A nanobody against a bacterial glutaredoxin domain

The site on this bacterial glutaredoxin domain-containing protein poses a mixed chemical problem. A binder has to cover hydrophobic side chains, find hydrogen-bond partners for exposed loop backbone, and accommodate charged residues on the neighbouring helices.

The target sequence: MTVKVFALSTCPYCRMTRKYLDENAVAYDVVEVDLLEGQARTDAIDEVKRLSGGSSFPVVIIGDEVIVGFNKKRIKELLGL

The starting nanobody (VHH): EVQLLESGGGEVQPGGSLRLSCAASGFTVSRYLMSWYRQAPGKQREWVSTILPDGDTDYAESVKGRFTISRDNAKNTLYLQMSSLRAEDTAVYYCATDDENATGMDLTGEFKYWGQGTLVTVKP

Structure prediction before any mutation:
């Protein structure tokens, strides 16, 4: 099962989300959108809007499911933690 | 009306300790994600620490092991216990929070509510 996180490097909600994943030894890809530049940043913002319907961070993708915001309970449910 | 008021700042020697307080009104501290930030003169404001409603905490790498965030629910007050202080810890410290049930933020990276700050000076 694939896990991907769209995050901001300075966002506490994003840090707490990644901390929870790290503590549970969950492998994930992360895109720190605020550290991207140029077309890569634009593409990442557009992808976040497409997946989540908005521009709020974090956005966590687990398989086909999209979680908008910091939500440990939902992550736990989807990953069987 | 949400209000946050920091106190406890002052001058301290290197290696010293201080405890900052953030008195909250208009909401219940234990129901909110609460954070400390700091801003040194001429620098961008930086995140220091966060405590969640469930009590989970996290810290910036630069303060991990030296600072402890906590709260006293009876007094509706957030704390930052600072120890082993260094010159680079000199800054105005702010407490901050978001709307109830907020779980994220946009690219601006701004919390909605901020205190006025309390100055911590670590002497040479």
């Amino acid at each position: 099962m694939t896990v991907k996180v769209f995050a901001l490097s300075t966002c506490p909600y994003c840090r707490m989300t990644r901390k929870y994943l790290d503590e549970n030894a969950v492998a994930y890809d992360v895109v720190e959108v605020d550290l991207l530049e140029g077309q890569a940043r634009t593409d990442a913002i557009d992808e976040v809007k497409r997946l989540s319907g908005g521009s709020s961070f974090p956005v966590v993708i687990i398989g086909d499911e999209v979680i908008v915001g910091f939500n440990k309970k939902r992550i736990k449910e989807l990953l069987g933690l | 009306e949400v209000q946050l008021l920091e106190s406890g700042g002052g001058e301290v020697q290197p290696g010293g300790s201080l405890r900052l307080s953030c008195a909250a009104s208009g909401f219940t501290v234990s129901r909110y994600l609460m954070s400390w930030y700091r801003q040194a003169p001429g620098k961008q404001r930086e995140w220091v620490s966060t405590i969640l409603p469930d009590g989970d905490t996290d810290y910036a790498e630069s303060v991990k092991g030296r600072f402890t965030i906590s709260r006293d629910n009876a007094k509706n007050t957030l704390y930052l216990q600072m120890s082993s202080l260094r010159a680079e810890d000199t800054a105005v410290y702010y407490c901050a929070t978001d709307d109830e049930n907020a779980t994220g933020m946009d690219l601006t990276g701004e919390f909605k509510y901020w205190g006025q700050g309390t100055l911590v000076t670590v002497k040479p």

Every structure here, and every judgement that binding rises, falls or holds, is computed rather than measured. Numbering is sequential along each chain and follows no antibody scheme. All changes are to the binder, and each variant is compared with the parent sequence, the best design so far.

Initially, the binder's CDR2 covers target Met16 and sets aspartates against target Arg15, Lys19 and Lys72. CDR3 lies across target Pro12 and Tyr13 and pairs its backbone with that of target Phe57 and Phe70.

The predicted verdict on p.Gly104Leu is that it is inconsequential. The CDR3 glycine only grazes the target, whereas leucine rests against target Ser56 and Gly69. Elsewhere, binder Leu33 reaches target Pro12 and binder Tyr37 hydrogen-bonds to the target's Thr10 backbone, while binder Leu107 leaves target Leu8. New contacts need not bring a net benefit, and the parent sequence stays.

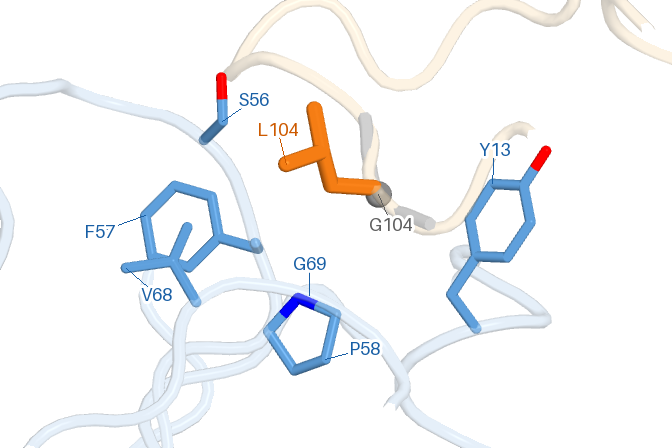
The p.Gly104Leu change, with the old residue in gray, the new in orange, and target residues including Ser56 and Gly69 in blue. Throughout, dashed lines are the polar contacts of just the one model drawn; a bond that most other predictions lack is treated as absent in the text.

Predicted binding with p.Ser35Pro/p.Asp98Ser/p.Leu107Trp worsens. Tryptophan keeps leucine's partners and extends to target Val33, Asp34 and Arg41, but Ser98 loses the aspartate's hydrogen bond to target Tyr13. Pro35, which like serine only skims target Pro12, lacks a backbone NH and may disturb the binder's fold. No single change can be blamed, and none is kept.

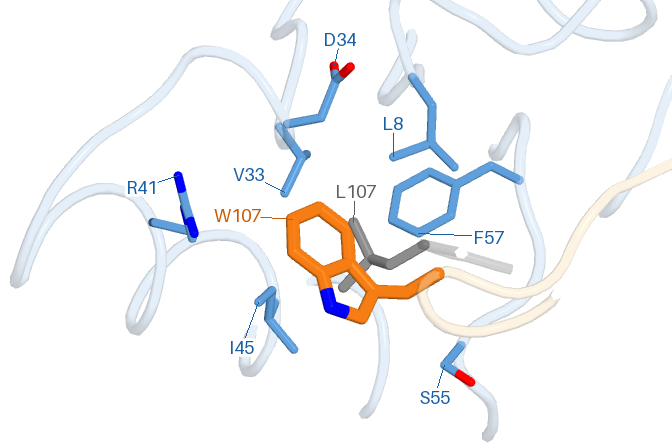
The p.Leu107Trp change among target Leu8, Val33, Asp34, Arg41, Ile45 and Phe57.

In the model, p.Thr57Val appears to have no real effect on binding. Both residues merely brush target Met16 and Lys19, suggesting that this CDR2 hydroxyl matters little. Binder Asp58 loses its salt bridge to target Arg15 at no evident cost. The parent sequence stands.

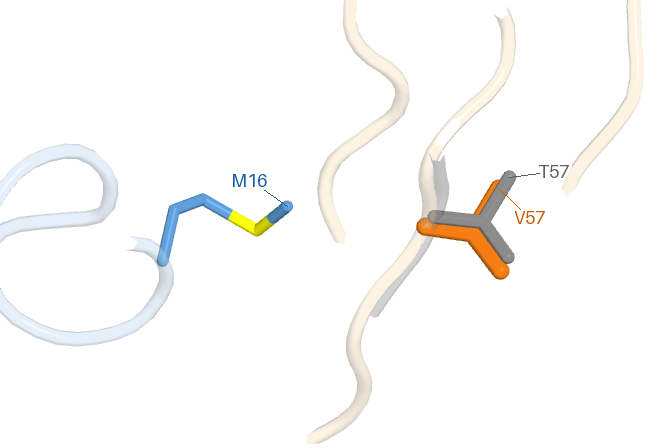
The p.Thr57Val change beside target Met16.

As a variant of the parent sequence, p.Ala102Ser/p.Thr103Val/p.Gly104Thr is predicted to be a stronger binder, and all three changes are carried forward. Ser102 remains at the fringe of target Tyr13. Val103, like threonine, lies against target Gly69 and Phe70 and bonds to the latter's backbone. Thr104 settles against target Ser56, Phe57 and Val68, so it may fill space that glycine leaves empty or stiffen the loop, though its effect is not isolated. Binder Leu33 and Tyr37 gain the same contacts as with Leu104, which makes those an unlikely explanation by themselves.

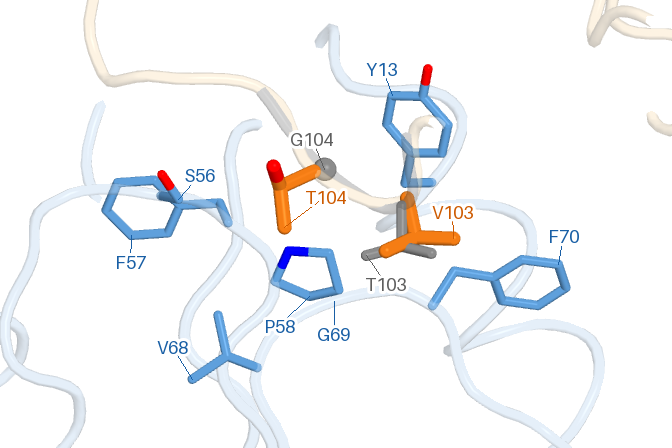
The p.Thr103Val/p.Gly104Thr changes with target Ser56, Phe57, Val68, Gly69 and Phe70.

The computed summary for p.Glu110Gly is a neutral change. Neither residue holds a lasting contact with the target, so the charge seems dispensable. Glutamate stays.

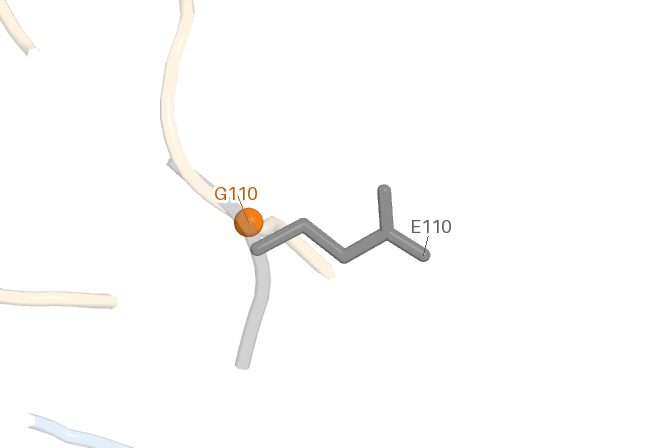
The p.Glu110Gly change, with no target residue near enough to draw.

With p.Tyr32Arg, the binder is predicted to bind more tightly, and this becomes the parent sequence. Neither tyrosine nor arginine at this CDR1 position steadily engages the target, so the contacts do not explain the gain.

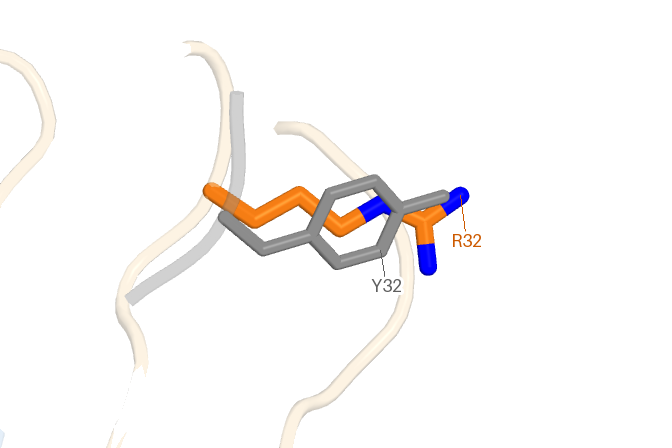
The p.Tyr32Arg change, with no target residue within drawing distance.

The p.Asp54Glu/p.Asp98Gln/p.Val103Gln variant is computed to be detrimental and is dropped. Glu54 loses the salt bridge to target Lys72, and Gln98 leans on target Tyr13 without the aspartate's hydrogen bond. Gln103 keeps valine's contacts and adds a hydrogen bond to the target's Phe70 backbone. Binder Asp56 also lets go of target Met16 and Lys19. The polar losses plausibly outweigh the gain, but this variant cannot apportion the effect.

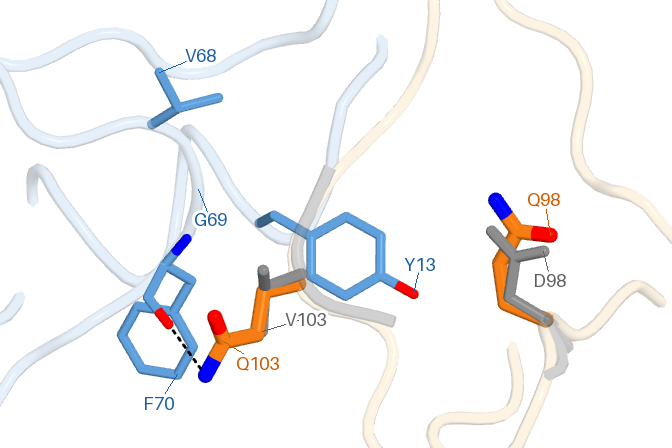
The p.Asp98Gln/p.Val103Gln changes with target Tyr13, Val68, Gly69 and Phe70.

Modelled binding with p.Met105Tyr worsens sharply, so methionine stays. It lies against target Cys11, Pro12 and Tyr13 while its backbone bonds to target Phe57. Tyrosine retains all this and reaches target Leu8, but binder Val103 loses target Gly69 and binder Thr104 loses target Phe57. A rigid ring may displace the adjoining loop where flexible methionine can mould itself to the surface.

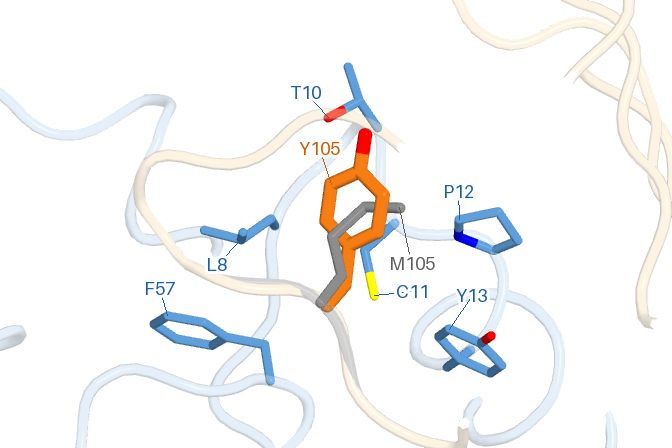
The p.Met105Tyr change with target Leu8, Cys11, Pro12, Tyr13 and Phe57.

In the prediction, p.Ser35Ile appears to impair binding, and it is not kept. Isoleucine has no more purchase on target Pro12 than serine does, and binder Leu33 loses its contact with that proline. Binder Asp58 shifts from target Lys19 to Arg15. The branched side chain may crowd its neighbours in the binder.

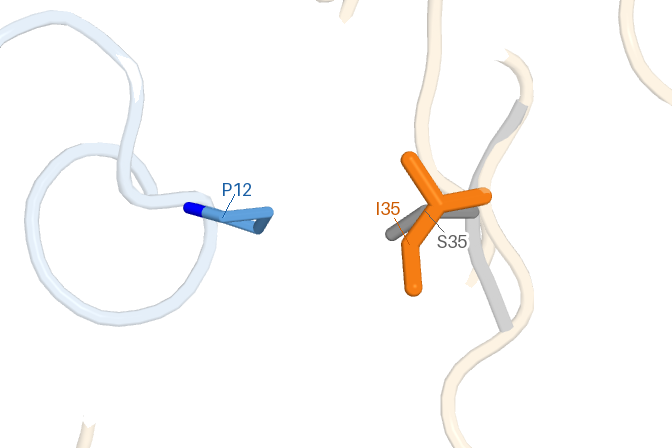
The p.Ser35Ile change beside target Pro12.

Relative to the parent sequence, p.Asp54Glu is expected to be a weaker binder, and aspartate stays. This time glutamate keeps the salt bridge to target Lys72, but binder Asp56 loses its bridge to target Lys19, even as it escapes the like charge of target Glu23. Both variants containing Glu54 lose that Lys19 bridge, suggesting that the extra methylene unsettles the CDR2 charge network.

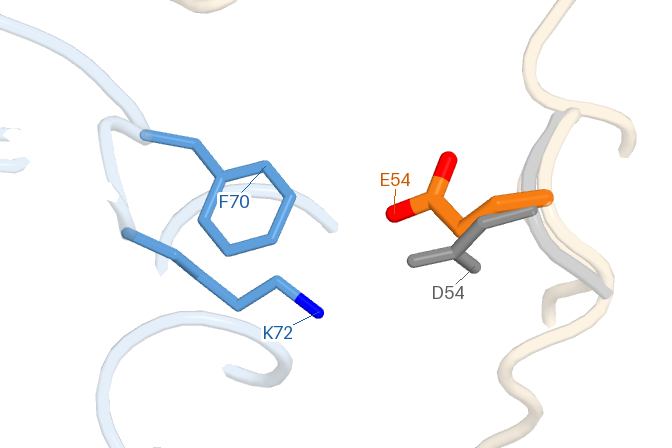
The p.Asp54Glu change with target Phe70 and Lys72.

For p.Leu107Arg, the prediction amounts to a setback, and leucine stays. Both side chains contact target Ile45 and Phe57. The likely cost is that arginine brings a charge to hydrophobic partners, which cannot replace the water it sheds.

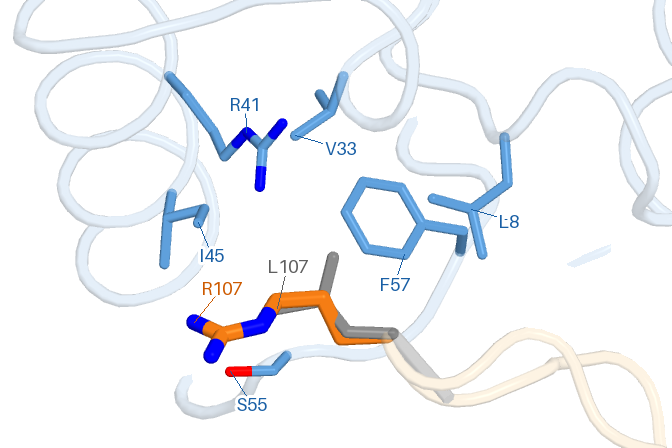
The p.Leu107Arg change among target Leu8, Val33, Arg41, Ile45 and Phe57.

With p.Phe111Met, the binder is predicted to bind far more tightly, giving a new parent sequence. Phenylalanine touches target Pro12 and Tyr13, and methionine only the proline. However, binder Asp98 and Ser102 now close against target Tyr13, and binder Tyr37 against target Thr10, although binder Thr104 loses target Phe57. Removing the ring may let the surrounding residues seat better.

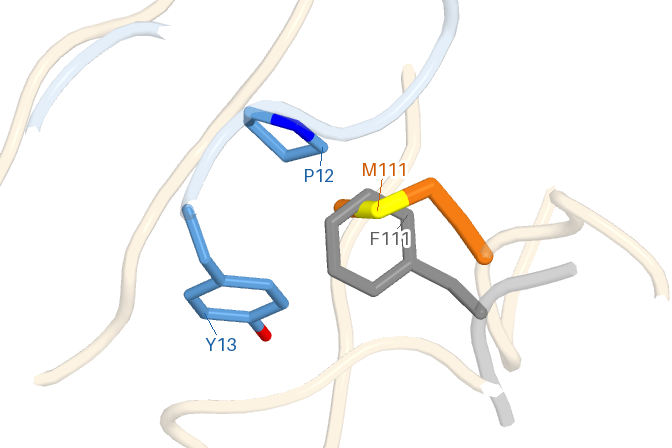
The p.Phe111Met change with target Pro12 and Tyr13.

The modelled verdict on p.Asp98Leu/p.Thr104Arg/p.Leu107Ile is strongly detrimental, and the variant is discarded. Leu98 cannot form the side-chain hydrogen bond to target Tyr13. Arg104 keeps target Ser56 but loses Val68, and Ile107 keeps target Phe57 but loses Ile45. Each change gives something up, so the damage may be shared.

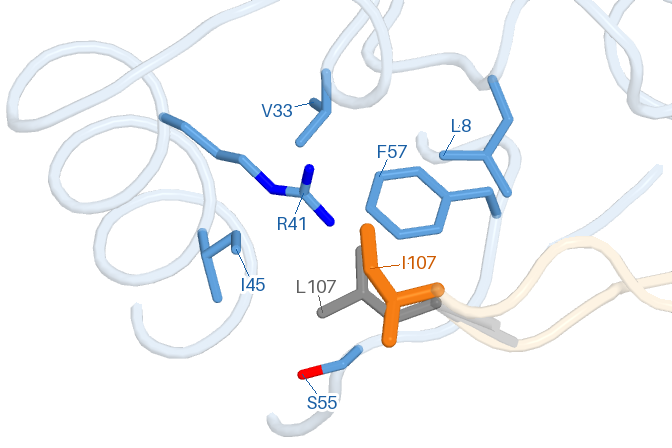
The p.Leu107Ile change with target residues including Ile45, Ser55 and Phe57.

Predicted binding with p.Val103Leu holds. Leucine loses target Gly69 but preserves the packing and backbone hydrogen bond with target Phe70, which may be this position's main job. Valine remains.

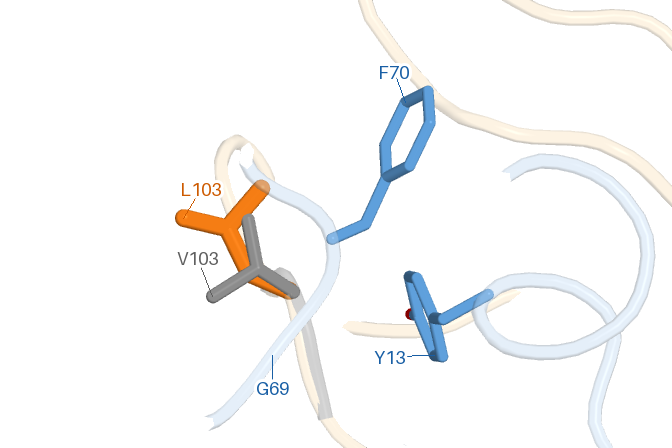
The p.Val103Leu change with target Tyr13, Gly69 and Phe70.

The p.Asn101Gly/p.Thr108Asn/p.Glu110Gly variant appears to leave computed binding about the same and is not adopted. None of the original residues makes a persistent target contact, and of the replacements only Asn108 approaches the target, at Arg41. Binder Met105 loses target Pro12 and Tyr13, while binder Asp106 gains a hydrogen bond to target Ser56. The contacts do not establish why the losses are tolerated.

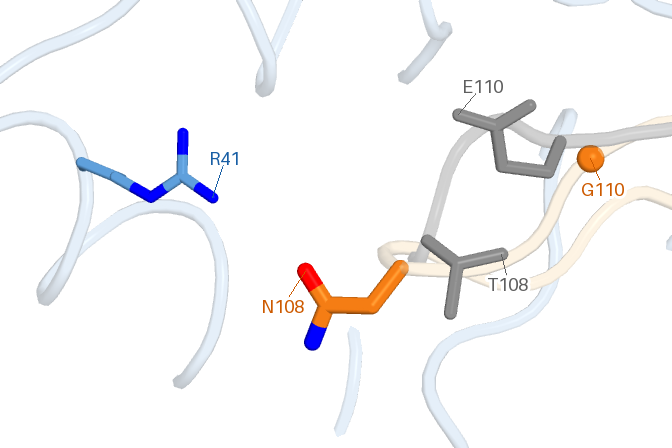
The p.Thr108Asn/p.Glu110Gly changes with target Arg41.

As a variant of the parent sequence, p.Val103Thr is predicted to be about as effective a binder, so valine stays. Restoring the starting threonine preserves the contacts with target Gly69 and Phe70. This suggests that the earlier gain from three changes owes more to binder Ser102, Thr104 or both.

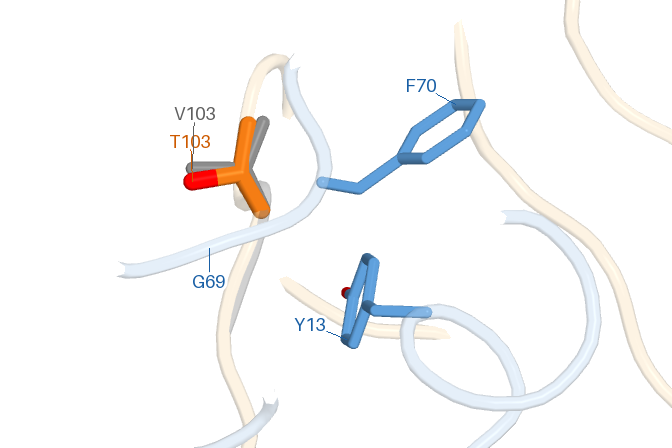
The p.Val103Thr change with target Tyr13, Gly69 and Phe70.

The best design overall carries p.Tyr32Arg/p.Ala102Ser/p.Thr103Val/p.Gly104Thr/p.Phe111Met. It is predicted to bind far better than the starting nanobody, and its interface is modelled with confidence.

Its sequence: EVQLLESGGGEVQPGGSLRLSCAASGFTVSRRLMSWYRQAPGKQREWVSTILPDGDTDYAESVKGRFTISRDNAKNTLYLQMSSLRAEDTAVYYCATDDENSVTMDLTGEMKYWGQGTLVTVKP

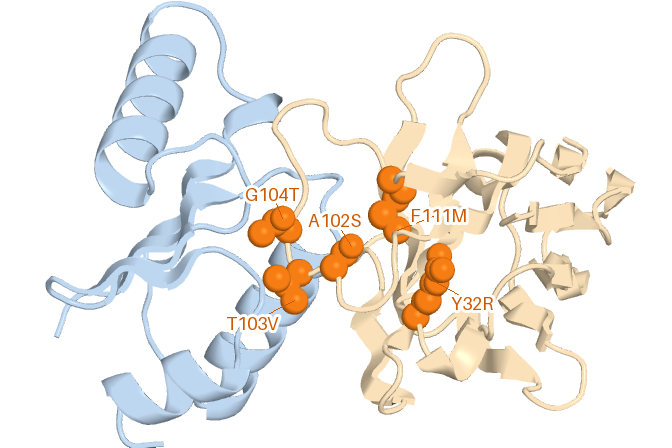
The whole final complex, with the target in pale blue, the binder in pale orange, and side chains that differ from the start as orange spheres.

Against this target, the predictions favor a CDR3 whose backbone at 103, 105 and 107 pairs with target Phe70, Phe57 and Ser55, respectively. They favor flexible methionines at binder 105 and 111 around target Pro12, and leucine at 107 against target Ile45 and Phe57. Binder position 103 accepts valine, threonine or leucine. Binder Ser102 and Thr104 are supported only together, and Arg32 helps for no visible reason.

On the polar side, the predictions favor short aspartates at binder 54 and 56, facing target Lys72 and Lys19. Binder Asp98 also seems worth keeping for its hydrogen bond to target Tyr13, although it is never changed alone. The binder choices they disfavor are tyrosine at 105, phenylalanine at 111, arginine at 107, glutamate at 54 and isoleucine in place of the small Ser35. In each case the favored residue is the smaller one, which suggests that close fit matters more here than added bulk.